The target is a tRNA-specific adenosine deaminase from Pseudomonadota: MSSFQFTKEDENFMRRAIELASYAEQEGEVPVGAILIQNKETIAEGWNCSIRNHDPTAHAEIETLRKAGRSLKNYRLPNATLYVTLEPCLMCTGAILHSRVKRVVYATSGLKFRPDGIVLSLFANNIHHLRVENGLLKDECQNQLQTFFKERRKKDKV

The starting design is a 65-residue minibinder: QPFDADKFVNKGKFMTDKDKENMRKKMIKYYKLMRKEGYSEKQIAALYDKVMQLYNDIMDDRKNN

The site centers on a hydrophobic stretch of the target, P115, I118, V119, L122 and F123, flanked by loops carrying F113, N126 and I127, with L97, H98 and R100 nearby. The binder covers it mainly with helices 2 and 3. Below, residues numbered up to 65 are the binder's, and higher numbers are the target's.

All structures and binding effects here are computed, and none has been tested experimentally. Each mutant is made from, and compared with, the incumbent, the best design so far.

## Mutant 1

Q: Binder D19 and N22, on helix 2, graze target N125 and N126, while I58, on helix 3, rests against L97, H98 and I127. What does D19R/N22D/I58G do to binding?

A: It greatly weakens predicted binding, leaving no reliable pose. Glycine removes a hydrophobic side chain and may destabilize the helix, though the two charge changes could also contribute.

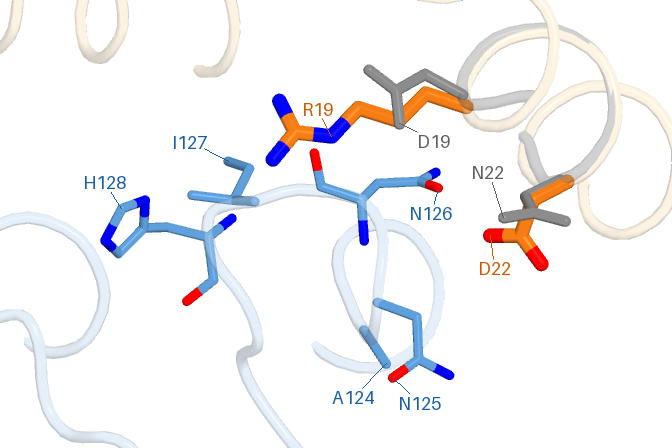
D19R/N22D laid onto the incumbent's pose near target N125 and N126, with old side chains gray, new ones orange and target residues blue. The close-ups each come from a single predicted structure, whose polar contacts are dashed; the text follows the consensus of the predictions, so the two can differ.

## Mutant 2

Q: Binder L47, on helix 3, touches target P115 and I118. Loop residue R62 hydrogen-bonds to the L97 backbone and lies against R100. Does L47F/R62P tend to improve or spoil binding?

A: It tends to improve predicted binding, and this mutant becomes the incumbent. F47 keeps both partners, P62 has no lasting contact, and binder N64 gains a hydrogen bond to H98 amid several packing shifts. Relief of repulsion between R62 and R100 may help, as may the larger hydrophobic surface at 47, but the two cannot be separated.

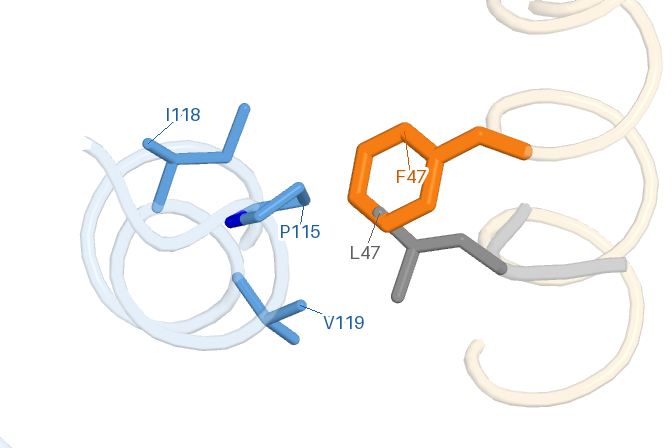
L47F beside target P115, I118 and V119.

## Mutant 3

Q: Binder E37, on helix 2, touches target F113, and I58 now touches F123. Tighter or looser binding after E37F/I58W?

A: Looser, by prediction. F37 still meets F113, but W58 contacts L97, H98 and I127 instead of F123, and binder M23 loses F123 too. The bulky indole may ease the binder away from that central ring.

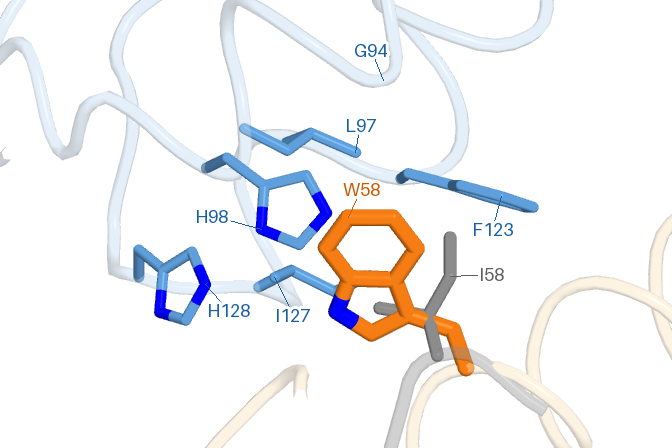
I58W among target L97, H98, F123 and I127.

## Mutant 4

Q: Binder M23, on helix 2, rests on target F123, and loop residue K63 brushes H98. Does M23I/K63A reduce affinity?

A: Yes, predicted affinity falls sharply, and the binder cannot be placed with confidence. Branched isoleucine may fail to reach F123 as flexible methionine does, although K63A could share the blame.

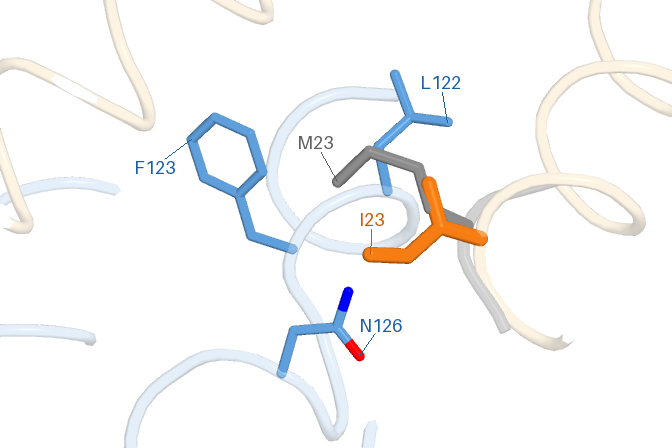
M23I laid onto the incumbent's pose near target L122, F123 and N126.

## Mutant 5

Q: On binder helix 2, Y30 covers target I118, S121 and L122, and M34 touches F113. F47 meets P115 and I118. What does Y30W/M34L/F47H do to binding?

A: It weakens modelled binding severely. No dependable complex emerges, so contacts cannot single out a cause. Reshaping three side chains around one hydrophobic patch may be more than the fit allows.

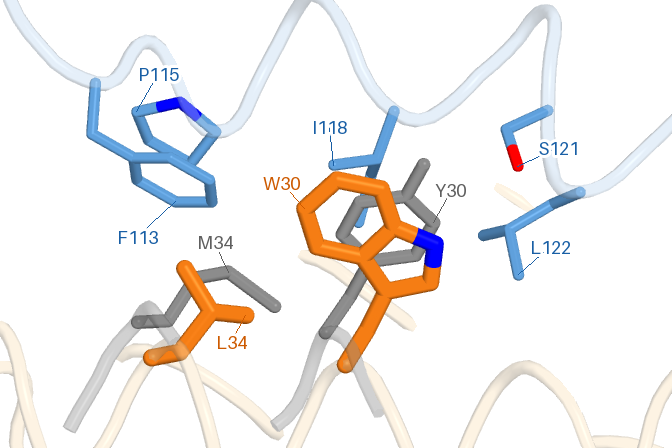
Y30W/M34L with target F113, I118, S121 and L122.

## Mutant 6

Q: Binder V51, on helix 3, sits against target L122 and F123. In the tail, N64 hydrogen-bonds to H98 and, through its backbone, to R100. Is V51F/N64Y likely to improve or spoil binding?

A: It is predicted to spoil it badly. Y64 keeps those bonds, F51 adds V119, and new hydrogen bonds appear elsewhere. However, binder D19 and M23 lose packing on N126 and F123, and N65 loses its bond to R76. A large ring at 51 may shift the whole interface.

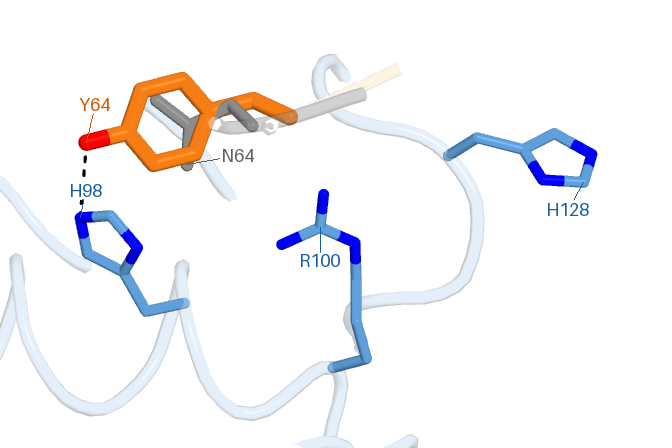
N64Y beside target H98, R100 and H128.

## Mutant 7

Q: Binder M23 and V51 both touch target F123, and V51 also touches L122. Tighter or looser after M23Y/V51W?

A: Far looser in the prediction, with no convincing pose. Two large aromatic side chains probably crowd the space around F123, consistent with the earlier enlargement at 51.

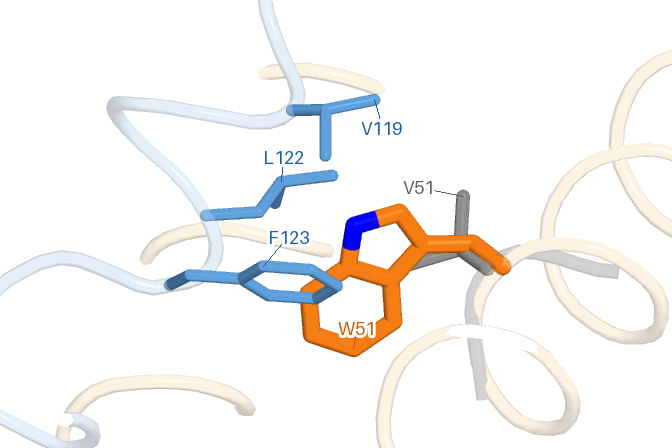
V51W laid onto the incumbent's pose by target V119, L122 and F123.

## Mutant 8

Q: Binder Y39, in the loop between helices 2 and 3, contacts target F113 and P115. F47 meets P115 and I118, and Y48 skims L122. Does Y39H/F47D/Y48F reduce affinity?

A: Yes, computed affinity drops steeply, and no trustworthy pose remains. Aspartate at 47 is a plausible culprit, since burying a charge against hydrophobic residues is costly, but it is not tested alone.

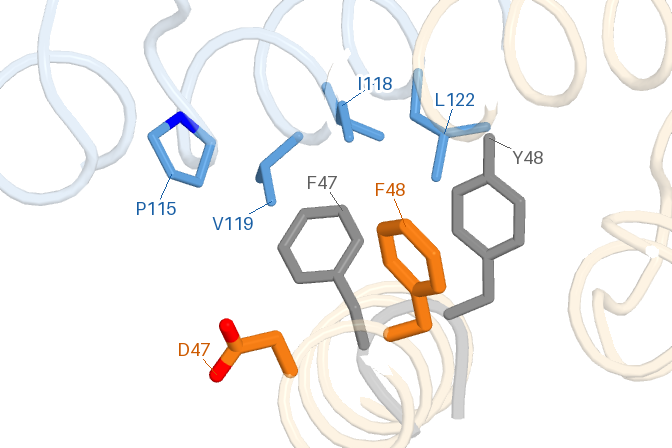
F47D/Y48F with target P115, I118, V119 and L122.

## Mutant 9

Q: Binder F47 lies on target P115 and I118, while M59, further along helix 3, only just reaches I127. What does F47M/M59I do to binding?

A: It greatly weakens predicted binding and leaves the pose uncertain. No contacts explain why such mild swaps cost so much. Position 47 may prefer a rigid ring, or the helix may resist branching at 59.

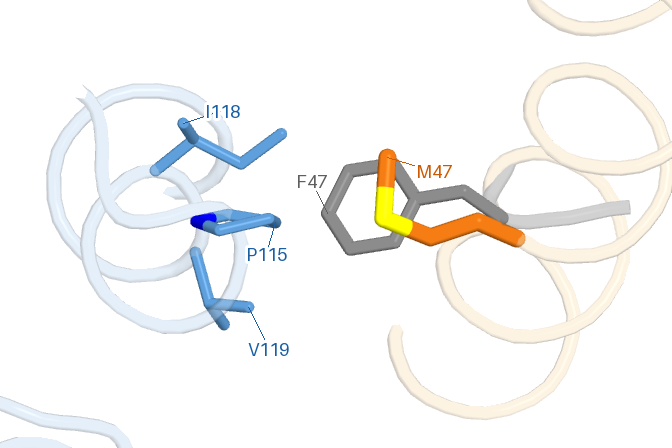
F47M beside target P115, I118 and V119.

## Mutant 10

Q: Binder M27, on helix 2, grazes target L122, and Y55, on helix 3, nestles against F123, N126 and I127. Would M27Y/Y55F improve or spoil binding?

A: It is expected to spoil it severely, with no reliable placement of the binder. Either added bulk at 27 or the missing hydroxyl at 55 could be responsible.

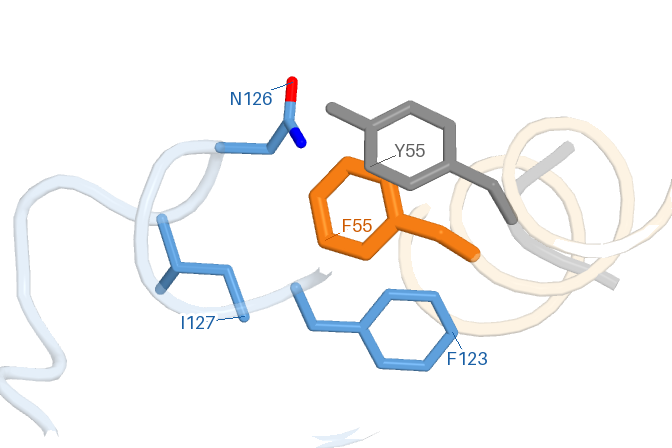
Y55F with target F123, N126 and I127.

## Mutant 11

Q: Binder Y39 touches target F113 and P115, and Y55 touches F123, N126 and I127. Tighter or looser after Y39R/Y55F?

A: Much looser, as modelled. F55 retains all three partners, but R39 loses F113. Binder M23 also leaves F123, and D19 and K26 lose hydrogen bonds to N126 and A124, though Y30 gains one to S121. Lost aromatic packing at 39 may matter, yet Y55F, present in two poor mutants, remains suspect.

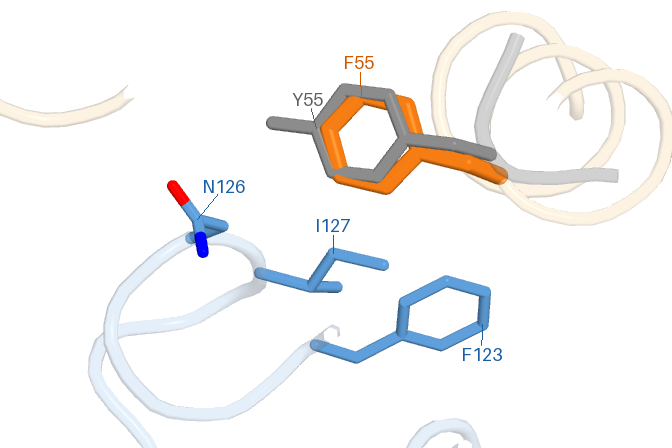
Y55F beside target F123, N126 and I127.

## Mutant 12

Q: Binder loop residue M15 brushes target N126, Y39 contacts F113 and P115, and V51 contacts L122 and F123. Does M15E/Y39F/V51A reduce affinity?

A: Yes, predicted affinity decreases greatly. E15 makes no stable contact, F39 keeps both partners, and A51 scarcely reaches its two. Binder Y30 loses L122, and F47 loses P115. Alanine probably underfills a space that aromatic rings overfill, suggesting that valine is near the preferred size.

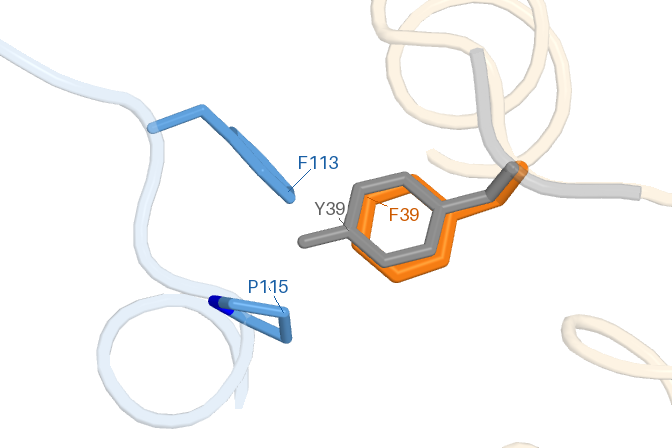
Y39F against target F113 and P115.

## Mutant 13

Q: Binder L33 and E37, on helix 2, both touch target F113, while F47 touches P115 and I118. What does L33V/E37V/F47H do to binding?

A: It strengthens predicted binding, and all three swaps pass into the new incumbent. Both valines meet F113. H47 gives up I118 but stays against P115 and hydrogen-bonds to its backbone. Valine plausibly suits a phenyl ring better than glutamate does, and histidine can both pack and donate to a carbonyl. F47H also appears in mutant 5, so the accompanying swaps evidently matter.

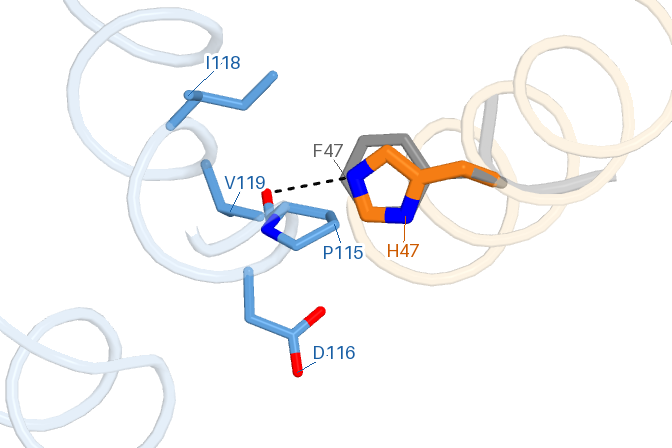
F47H with target P115, D116, I118 and V119.

## Mutant 14

Q: Binder H47 bonds to the backbone of target P115, nearby K50 skims D116, and P62 has no regular partner. Does H47F/K50Q/P62Y tend to improve or spoil binding?

A: It tends to spoil predicted binding. F47 touches P115, I118 and V119, and Q50 holds no contact. Y62 bonds to the L97 backbone and meets R100, I127 and H128. The bond at 47 disappears, as do those from binder N64 to H98 and R100, and these losses may outweigh the extra packing.

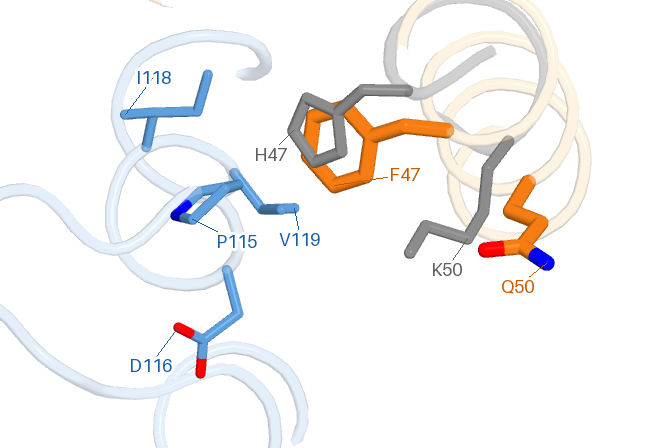
H47F/K50Q near target P115, D116, I118 and V119.

## Mutant 15

Q: Binder D19 touches target N126 and makes a backbone hydrogen bond to it. M34 meets F113, and I58 meets F123 and I127. Tighter or looser after D19T/M34I/I58W?

A: Far looser, by computation, with no credible pose. Tryptophan at 58 again accompanies a loss, suggesting crowding, although two new beta-branched residues could also strain helix 2.

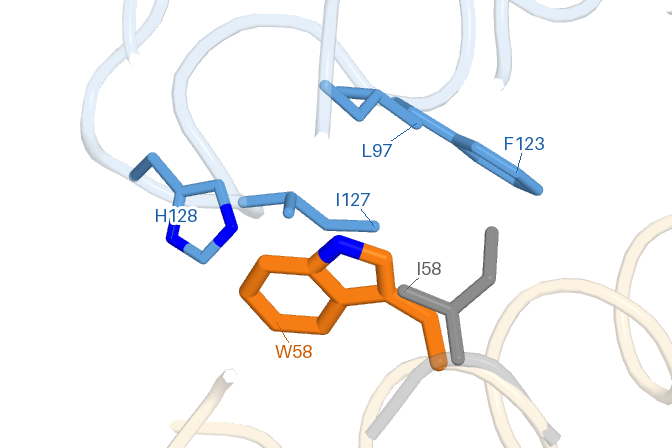
I58W laid onto the incumbent's pose near target L97, F123 and I127.

## Mutant 16

Q: Binder K26, on helix 2, hydrogen-bonds to the backbone of target S121 and A124 and lies along L122, which M27 grazes. Does K26Y/M27V reduce affinity?

A: Yes, expected affinity falls a long way, and the pose becomes unreliable. Lysine's amino group probably caps exposed carbonyls where the target helix ends, a job tyrosine would do poorly. M27V may add to the damage.

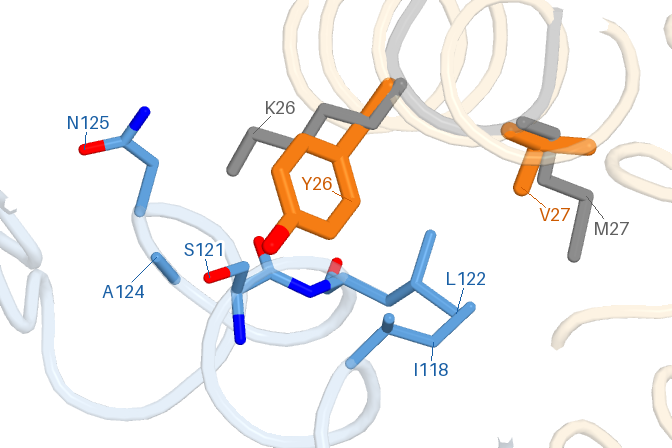
K26Y/M27V laid onto the incumbent's pose by target S121, L122 and A124.

## Mutant 17

Q: Binder V37 rests on target F113, and H47 both touches and hydrogen-bonds to P115. What does V37E/H47L do to binding?

A: It weakens predicted binding greatly. E37 still touches F113, but L47 only brushes P115 and I118. Binder D19 lets go of N126, though some packing is gained elsewhere. The lost bond at 47 and the restored charge beside F113 are both plausible causes.

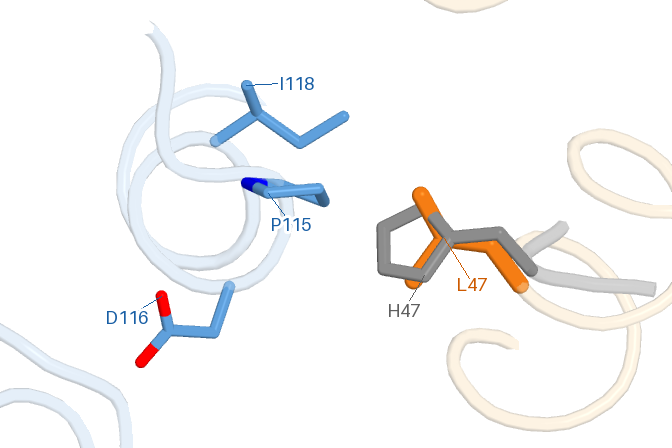
H47L beside target P115, D116 and I118.

## What the target wants

The best design is mutant 13, which carries L33V/E37V/L47H/R62P and is predicted to bind far better than the start: QPFDADKFVNKGKFMTDKDKENMRKKMIKYYKVMRKVGYSEKQIAAHYDKVMQLYNDIMDDPKNN

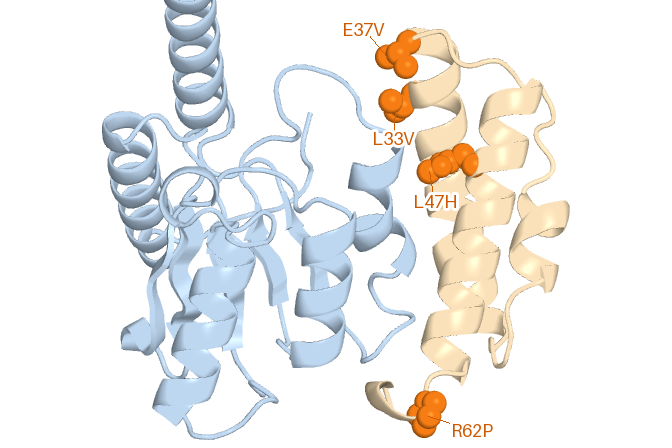
The final complex, with the target pale blue, the binder pale orange and side chains that differ from the start as orange spheres.

The predictions favor a closely fitted hydrophobic center, with binder M23, V51, L54, Y55 and I58 around target F123, and Y30 against I118 and S121. Around target F113 they favor uncharged side chains: V33, M34, V37 and an aromatic Y39.

Hydrogen bonds surround this packing. The favored design has histidine at 47 for the P115 backbone, lysine at 26 for the S121 and A124 backbone, and D19 against N126. Its tail has proline rather than a positive charge at 62, with N64 bonding to H98 and R100, and N65 to R76.

The predictions disfavor aromatic bulk or very small residues at 51 and 58, charge at 39 or 47, and replacement of M23, K26 or Y55. Because every mutant combines swaps, these preferences are inferences about individual positions, and added contacts alone do not ensure better predicted binding.